Mutating a minibinder against cobalt-precorrin 5A hydrolase/precorrin-3B C17-methyltransferase

The target is cobalt-precorrin 5A hydrolase/precorrin-3B C17-methyltransferase from Rhizobiaceae, or possibly one domain of it.

Target sequence: MHFKIGPMTGITFDISRRHVLGLGCERGTPPDEVVALAAEVLWLGGLVPGELAAIASIDGRAGEPAIIEAARNFGVPMLFFSAARLEEETPRLKNPSDIVFARVGCHGVAESAALAACGRNAELAVPKIKSAHATAAIARMRLQKE

Starting binder sequence: QELTAEEFFATMTEEEFYEFLELLRDLRESLRGAIIVLPPDLIEEFPEGGGVIPGDSPAFLKAWDRMLEEILEEYEEYLRRKRQ

A model of the two together, with the target as the first chain:
Amino acid sequence: MHFKIGPMTGITFDISRRHVLGLGCERGTPPDEVVALAAEVLWLGGLVPGELAAIASIDGRAGEPAIIEAARNFGVPMLFFSAARLEEETPRLKNPSDIVFARVGCHGVAESAALAACGRNAELAVPKIKSAHATAAIARMRLQKE
Amino acid sequence: QELTAEEFFATMTEEEFYEFLELLRDLRESLRGAIIVLPPDLIEEFPEGGGVIPGDSPAFLKAWDRMLEEILEEYEEYLRRKRQ
Repeated sequence: MHFKIGPMTGITFDISRRHVLGLGCERGTPPDEVVALAAEVLWLGGLVPGELAAIASIDGRAGEPAIIEAARNFGVPMLFFSAARLEEETPRLKNPSDIVFARVGCHGVAESAALAACGRNAELAVPKIKSAHATAAIARMRLQKE
Repeated sequence: QELTAEEFFATMTEEEFYEFLELLRDLRESLRGAIIVLPPDLIEEFPEGGGVIPGDSPAFLKAWDRMLEEILEEYEEYLRRKRQ
């Protein structure tokens, strides 16, 4: 289902897009690495790009070319959360990391950002996977009949 | 793949519809903590801030609330048509 939210928002709701791709990466990570990891995590979840509503990450990566290219590749908005907000998701993480916490102040980026974007009833559709310099995960918004 | 509003509403009971509305209200609260960056083709529809939208901005929250109102109005119309 695709709804247009009035002319002033630029936001449309499309019920077929119930997944958010969470991404973490080091500064300067090649964009091709992140795009490939995103394709891999979608494949693992049995998902097509058209099922993504957004890409989500930590706010320190808002200017990161690899994240921007991934969002452009899939044609979705980006959502950025503070480390403090992402840390609130830690009870729901499959793969919390003390190393990540020491570096950025939250126990995860990819899983946390995806879950934060999908709401309190979200579930991890694909737990975190890694490449040399990046991480990816997918969360899904839960409707009661699913 | 994509459902029309009518097709979507037909997949759920009235109770399930109101649970769907609660999901959207929960998303509203989750997005208040986000910075939203629109892709270029959507910036024309939300020009304030050059496509960078704090999730707690009044304009964004009003737009989200208007979306919720429109969804409810469409559901009520769907129920009226189904009864005919």

Every structure and outcome here is a computed prediction, and none has been confirmed by experiment.

1. Is the binder predicted to bind the target better with Leu23Tyr, in its second helix? Result: No, about the same, so the starting design stays. Tyrosine keeps leucine's contact with target Leu143, reaches target Met141 and hydrogen-bonds to the backbone of target Cys118. Binder Leu27 loses its own contact with that methionine, so the gain may amount to a trade between neighbours.

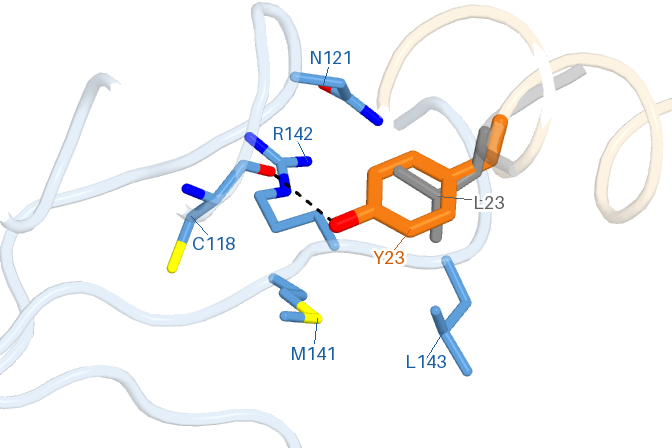
Leu23Tyr, with the old side chain in gray, the new in orange, and target residues including Cys118, Met141 and Leu143 in blue. Here and below, any dashes link polar atoms that lie close in one sampled model; the description keeps to bonds found in a majority of the models.

2. What does Phe46Tyr, in a binder loop, do to predicted affinity? Result: Nothing meaningful, and the mutation is dropped. The ring still lies against target Met8 and now meets Gly10 beside it. Other contacts come and go, and binder Asp26 loses its hydrogen bond to the backbone of target Arg120. The site seems to accept a hydroxyl without rewarding it.

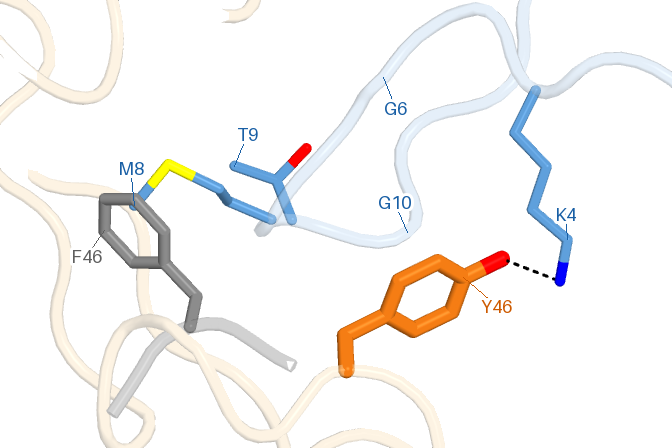
Phe46Tyr near target Met8, Thr9 and Gly10, with the old binder laid onto the new pose.

3. If we swap in Asp26Trp on the second helix, does the modelled binder hold on any differently? Result: Yes, its predicted hold weakens, so aspartate stays. Aspartate forms a salt bridge with target Arg120 and a hydrogen bond to its backbone. Tryptophan only leans against that arginine, and the binder shifts. Lost charge pairing is a likely cause, though the added bulk may contribute.

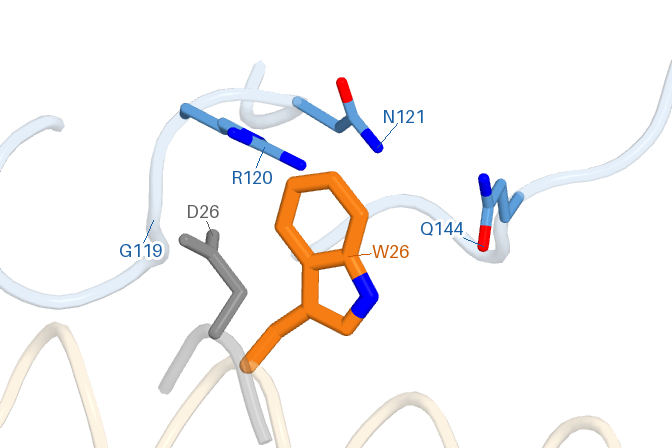
Asp26Trp beside target Gly119, Arg120 and Asn121.

4. After Leu42Met, in the third helix, is the binder expected to bind more or less avidly? Result: More avidly, the prediction suggests, and this variant becomes the best design so far. Leucine only grazes target Gly10, whereas methionine settles against target Pro77. Its longer, flexible chain probably reaches a nonpolar surface that branched leucine misses. Binder Asp26 also gains contact with target Gly119, and binder Ser30 hydrogen-bonds to the backbone of target Ala116.

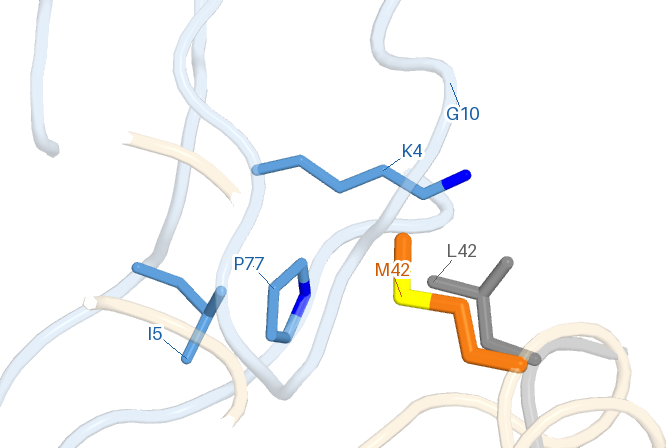
Leu42Met with target Lys4, Ile5, Gly10 and Pro77.

5. What's the verdict on Glu19Tyr with Phe20His, in the binder's second helix? Result: Unfavourable, with weaker predicted binding, and neither is kept. Tyrosine retains glutamate's contacts with target Gln144 and Lys145, adding target Leu143 and a hydrogen bond to the backbone of target Arg142. Phenylalanine rests against target Phe13 and Leu143, but the more polar histidine merely brushes the latter, and the binder moves. Lost hydrophobic contact may be responsible, although the pair cannot be separated.

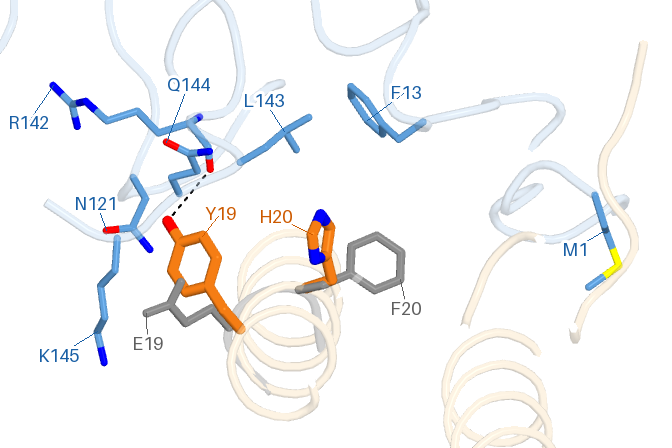
Glu19Tyr and Phe20His near target Phe13, Arg142, Leu143, Gln144 and Lys145.

6. Does Ile36Val, in the second strand, make this a better binder in prediction? Result: No, it's no different, and isoleucine stays. Both side chains touch target Leu79, so isoleucine's extra carbon appears dispensable. New contacts from binder Ala5 to target Ile11, and from binder Met42 to target His2, bring no evident benefit.

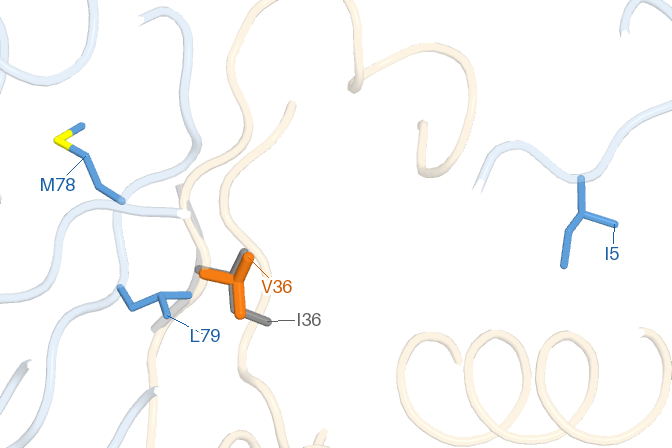
Ile36Val with target Ile5, Met78 and Leu79.

7. Is the binder predicted to bind better with Ala63Phe and Glu70Ser, both in its fourth helix? Result: Yes, better, and both join Leu42Met in the best design so far. Alanine skims target Met8, while phenylalanine finds no lasting target contact. Glutamate has none either, and serine only grazes target Ile5 and Ile11. These contacts do not explain the gain. Elsewhere, binder Gln1 gains backbone hydrogen bonds to target Asp14 and Ser16, as does binder Ala5 to target Ile11. The effect may be indirect, and neither mutation can take the credit alone.

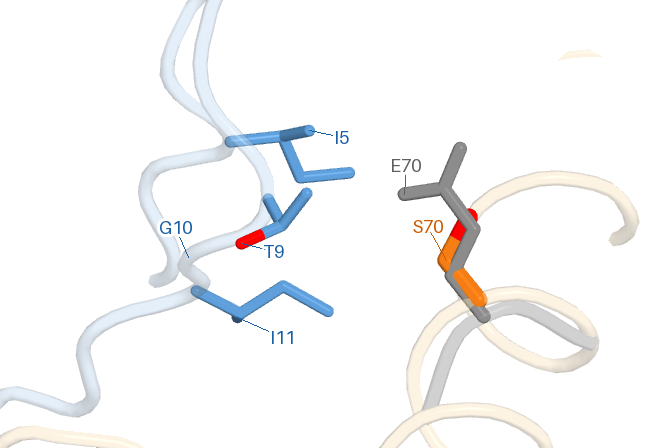
Glu70Ser near target Ile5, Thr9, Gly10 and Ile11.

8. What do Leu24Ile and Glu45Ser, in the binder's second and third helices, do to affinity? Result: Computed affinity holds steady, and neither is adopted. Leucine touches target Met1 and Phe3, while isoleucine keeps only the latter. Serine gives up glutamate's faint contact with target Lys4. Neither lost contact seems essential.

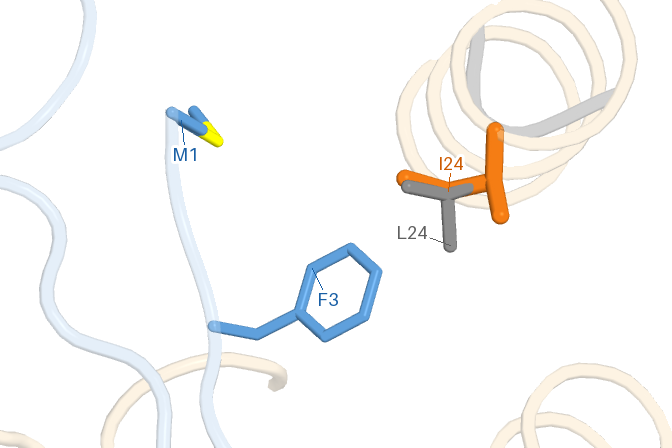
Leu24Ile beside target Met1 and Phe3.

9. If we swap in Met67Tyr on the fourth helix, does the binder hold on any differently? Result: Yes, its modelled grip loosens, so methionine stays. Methionine lies against target Phe3, whereas tyrosine meets target Ile5 instead. Binder Gln1 also loses its backbone hydrogen bond with target Ile15. A pliable nonpolar chain may fit against the target's aromatic ring better than a rigid ring with a polar tip does.

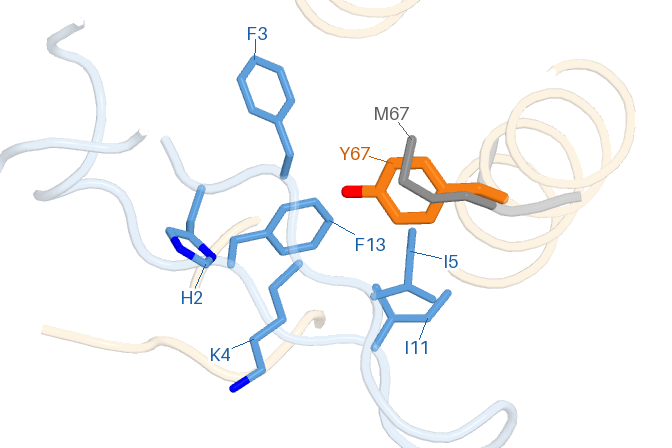
Met67Tyr near target Phe3, Ile5, Ile11 and Phe13.

10. After Glu19Ala, in the second helix, does the binder bind more or less avidly? Result: Apparently neither; predicted binding looks unchanged, and glutamate is retained. In the best design so far, it only brushes target Leu143 and Gln144, and alanine does the same. Its charge and length therefore seem to contribute little.

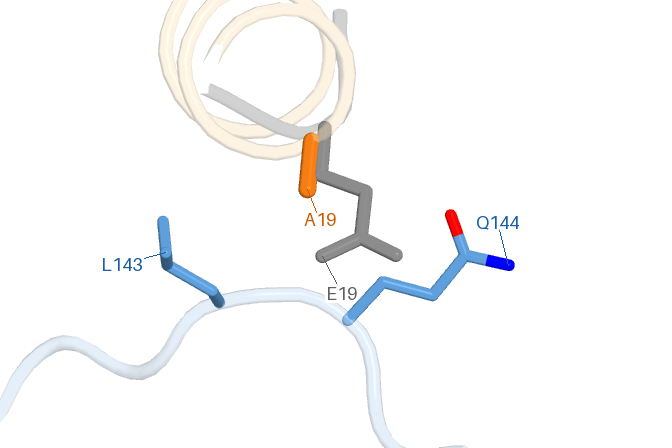
Glu19Ala beside target Leu143 and Gln144.

11. What's the verdict on Ile35Met with Ile36Leu, in the binder's second strand? Result: Unfavourable; computed binding weakens, and both isoleucines stay. Position 35 keeps its backbone hydrogen bond with target Phe80, and position 36 still touches target Leu79, but binder Met42 parts from target Pro77. Side chains that branch next to the backbone favour strands, so removing them may unsettle this one. That would fit the tolerance of valine at 36, though neither mutation can be singled out.

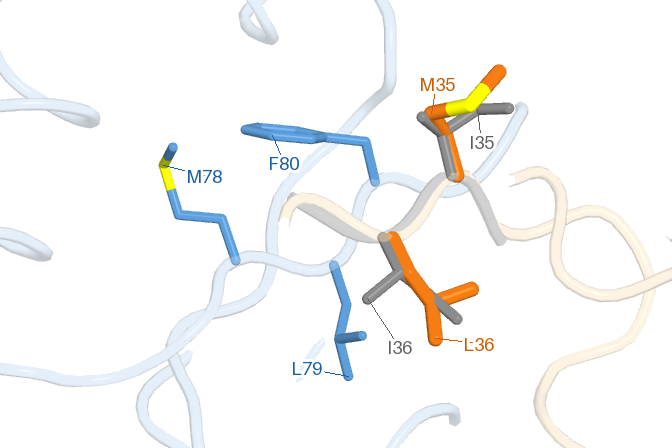
Ile35Met and Ile36Leu along target Met78, Leu79 and Phe80.

12. Does Glu2Gln, in the first strand, make this a better binder? Result: No, it's predicted to be no different, and it is left out. Both residues hydrogen-bond to target Thr12, while their close packing moves from that threonine to target Asp14. An amide can hydrogen-bond much as a carboxylate can, so the negative charge appears unnecessary.

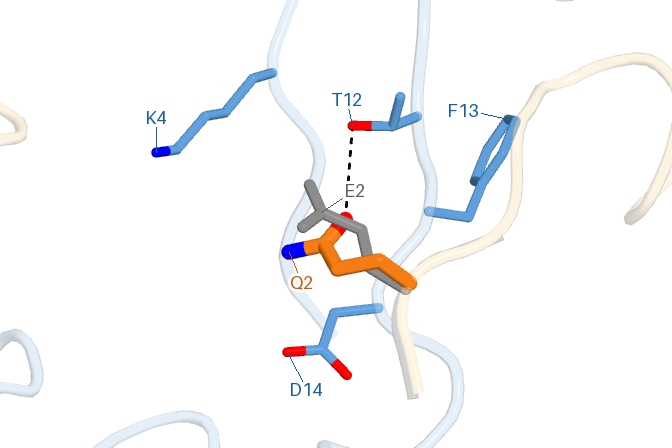
Glu2Gln near target Thr12, Phe13 and Asp14.

13. Is the binder expected to bind better with Leu23Met and Leu27Phe, in its second helix? Result: No, worse, and both leucines remain. Methionine keeps target Leu143 and adds target Met141 and Arg142. Phenylalanine keeps target Met141 but exchanges target Cys118 for Leu79 and Ala117. Meanwhile, binder Gln1 loses hydrogen bonds to target Ile15 and Ser16, and binder Leu3 leaves that isoleucine. Extra bulk may add local contacts at the expense of the fit elsewhere, with each mutation's share unknown.

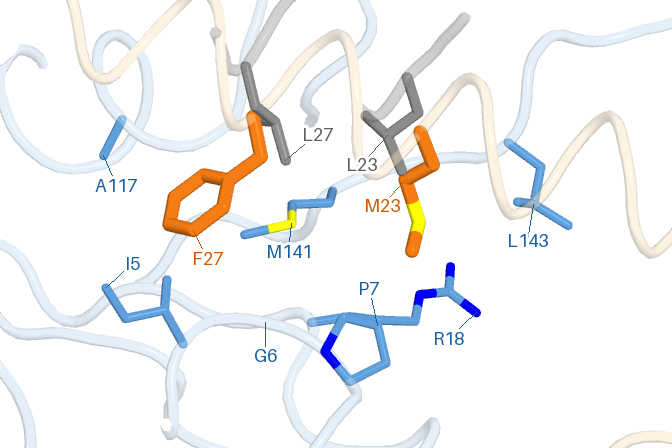
Leu23Met and Leu27Phe near target Ala117, Met141 and Leu143.

14. What does Gln1Pro, at the binder's amino terminus, do to predicted affinity? Result: Nothing meaningful, and glutamine stays. Its backbone hydrogen-bonds to target Asp14, Ile15 and Ser16, while proline only skims that stretch. These bonds seem to be worth little, perhaps because water readily replaces them at a chain end. Their loss is thus a doubtful explanation for earlier setbacks.

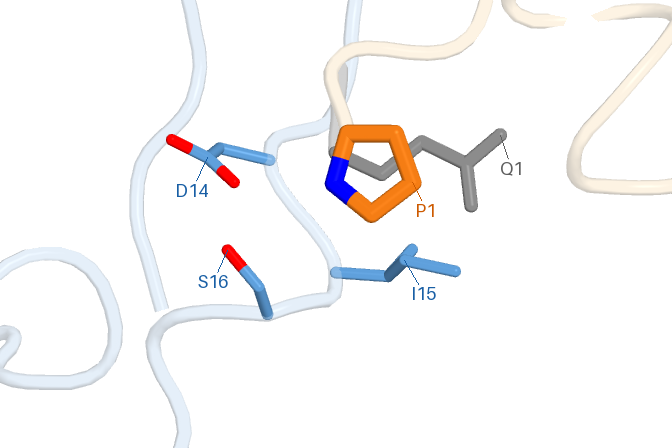
Gln1Pro beside target Asp14, Ile15 and Ser16.

15. If we swap in Leu3Val on the first strand, does the binder hold on any differently? Result: Not really; its computed hold is as before, and leucine is kept. Valine preserves both the backbone pairing with target Phe13 and the contact with target Ile15. A smaller nonpolar residue appears sufficient.

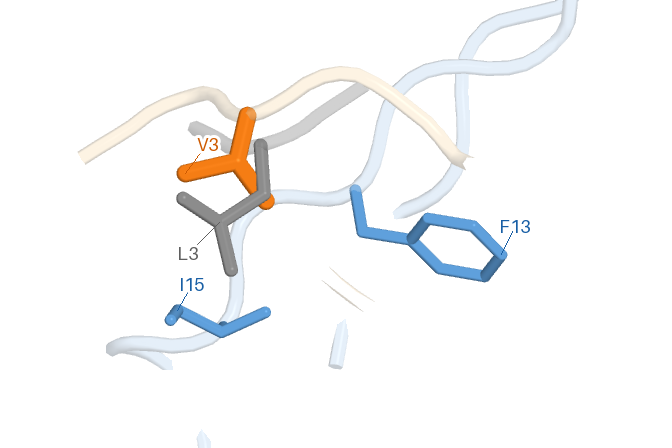
Leu3Val with target Phe13 and Ile15.

16. After Leu27Glu, in the second helix, does the binder bind more or less avidly? Result: Less avidly, by prediction, so the variant is discarded. Leucine nestles against target Cys118 and Met141, but glutamate keeps only the methionine. Binder Asp26 also loses its packing against target Gly119 and Arg120, and its hydrogen bond to the arginine's backbone. A charge is probably costly on this nonpolar patch and may disturb its neighbour.

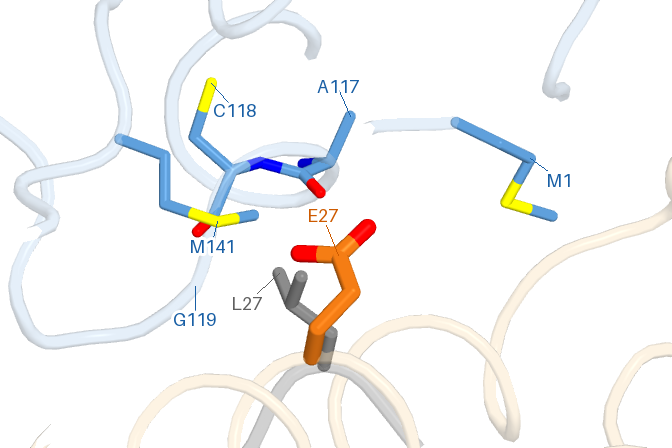
Leu27Glu near target Cys118, Gly119 and Met141.

17. What's the verdict on Leu23Ile, in the same binder helix? Result: Neutral. Modelled binding is unchanged, and leucine stays. Isoleucine keeps target Leu143 and adds the target's Asn121, Met141, Gln144 and Lys145. Binder Asp26 gains a hydrogen bond to target Asn121 and a salt bridge to target Lys145, but loses target Gly119 and its bond to the backbone of target Arg120. As with tyrosine here, gains and losses may cancel.

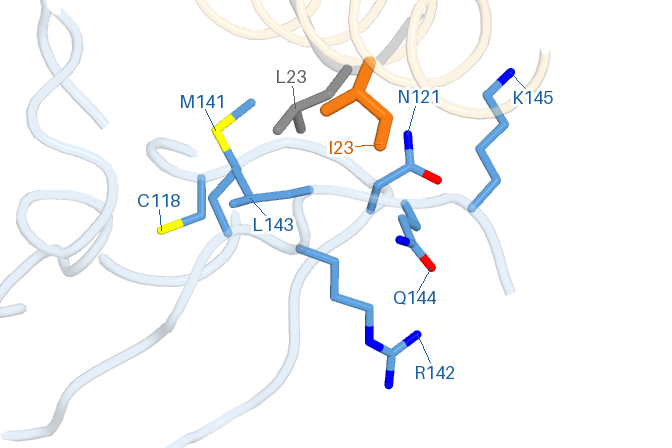
Leu23Ile among target Asn121, Met141, Leu143, Gln144 and Lys145.

18. Does Glu45Gly, in the third helix, make this a better binder? Result: No, its predicted binding is no different, and glutamate remains. Removing the side chain removes only a glancing contact with target Lys4. Together with the earlier serine variant, this suggests that the position adds little to the interface.

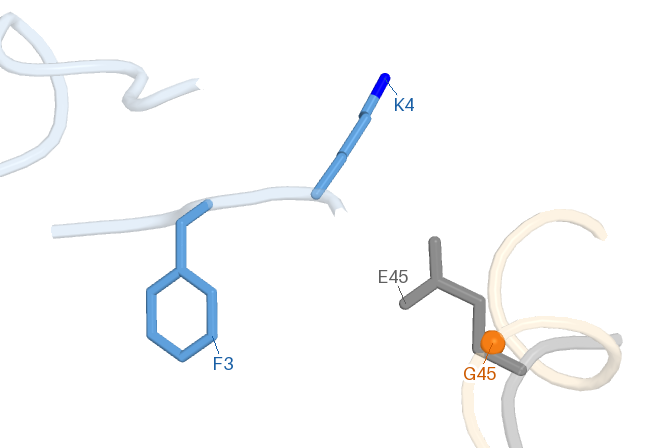
Glu45Gly near target Phe3 and Lys4.

19. Is the binder predicted to bind better with Met67Glu, in its fourth helix? Result: No, worse, and methionine is retained. Glutamate abandons target Phe3 and finds no stable partner on the target. The binder shifts, its Ala5 and Glu74 lose interactions with target Ile11, and its Ser30 loses the hydrogen bond to target Ala116. Both tyrosine and glutamate forfeit target Phe3, which suggests that this hydrophobic contact matters.

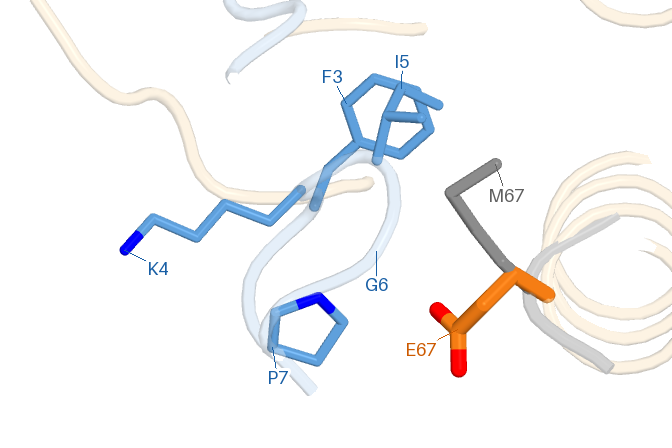
Met67Glu near target Phe3, Lys4 and Ile5.

The best design overall carries Leu42Met, Ala63Phe and Glu70Ser. It is predicted to bind better than the starting design, with a confidently modelled interface.

Final binder sequence: QELTAEEFFATMTEEEFYEFLELLRDLRESLRGAIIVLPPDMIEEFPEGGGVIPGDSPAFLKFWDRMLESILEEYEEYLRRKRQ

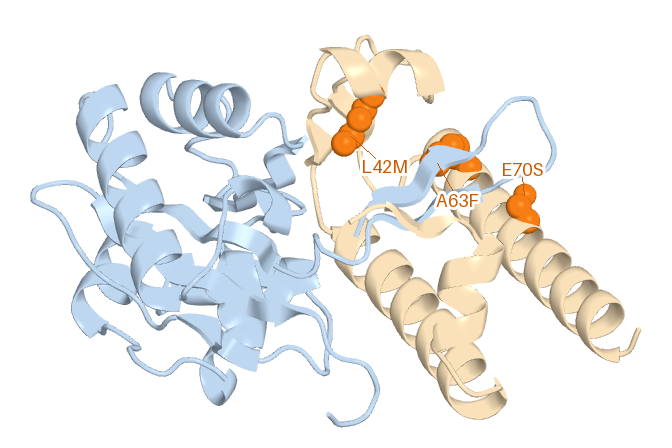
The whole final complex, with the target in pale blue, the binder in pale orange, and the Leu42Met, Ala63Phe and Glu70Ser side chains as orange spheres.

So what does this target want from a binder? The predictions favour backbone pairing surrounded by nonpolar side chains. Binder Leu3 and Ala5 pair with target Phe13 and Ile11, and binder Ile35 and Val37 with target Phe80 and Met78. Valine serves at binder position 3 or 36. Methionine is favoured at 42, against target Pro77, and at 67, against target Phe3. Phe63 and Ser70 help the binder as a pair, for reasons their contacts leave unclear.

Along the binder's second helix, the predictions favour nonpolar Leu27 against target Cys118 and Met141, acidic Asp26 opposite target Arg120, and probably aromatic Phe20 against target Phe13. Binder positions 1, 2, 19, 23 and 45 tolerate the single mutations tried, with no benefit even where contacts multiply.

The changes to avoid, on these predictions, are a negative charge at binder position 27 or 67, tyrosine at 67 and tryptophan at 26, along with the pairs Glu19Tyr with Phe20His, Leu23Met with Leu27Phe, and Ile35Met with Ile36Leu.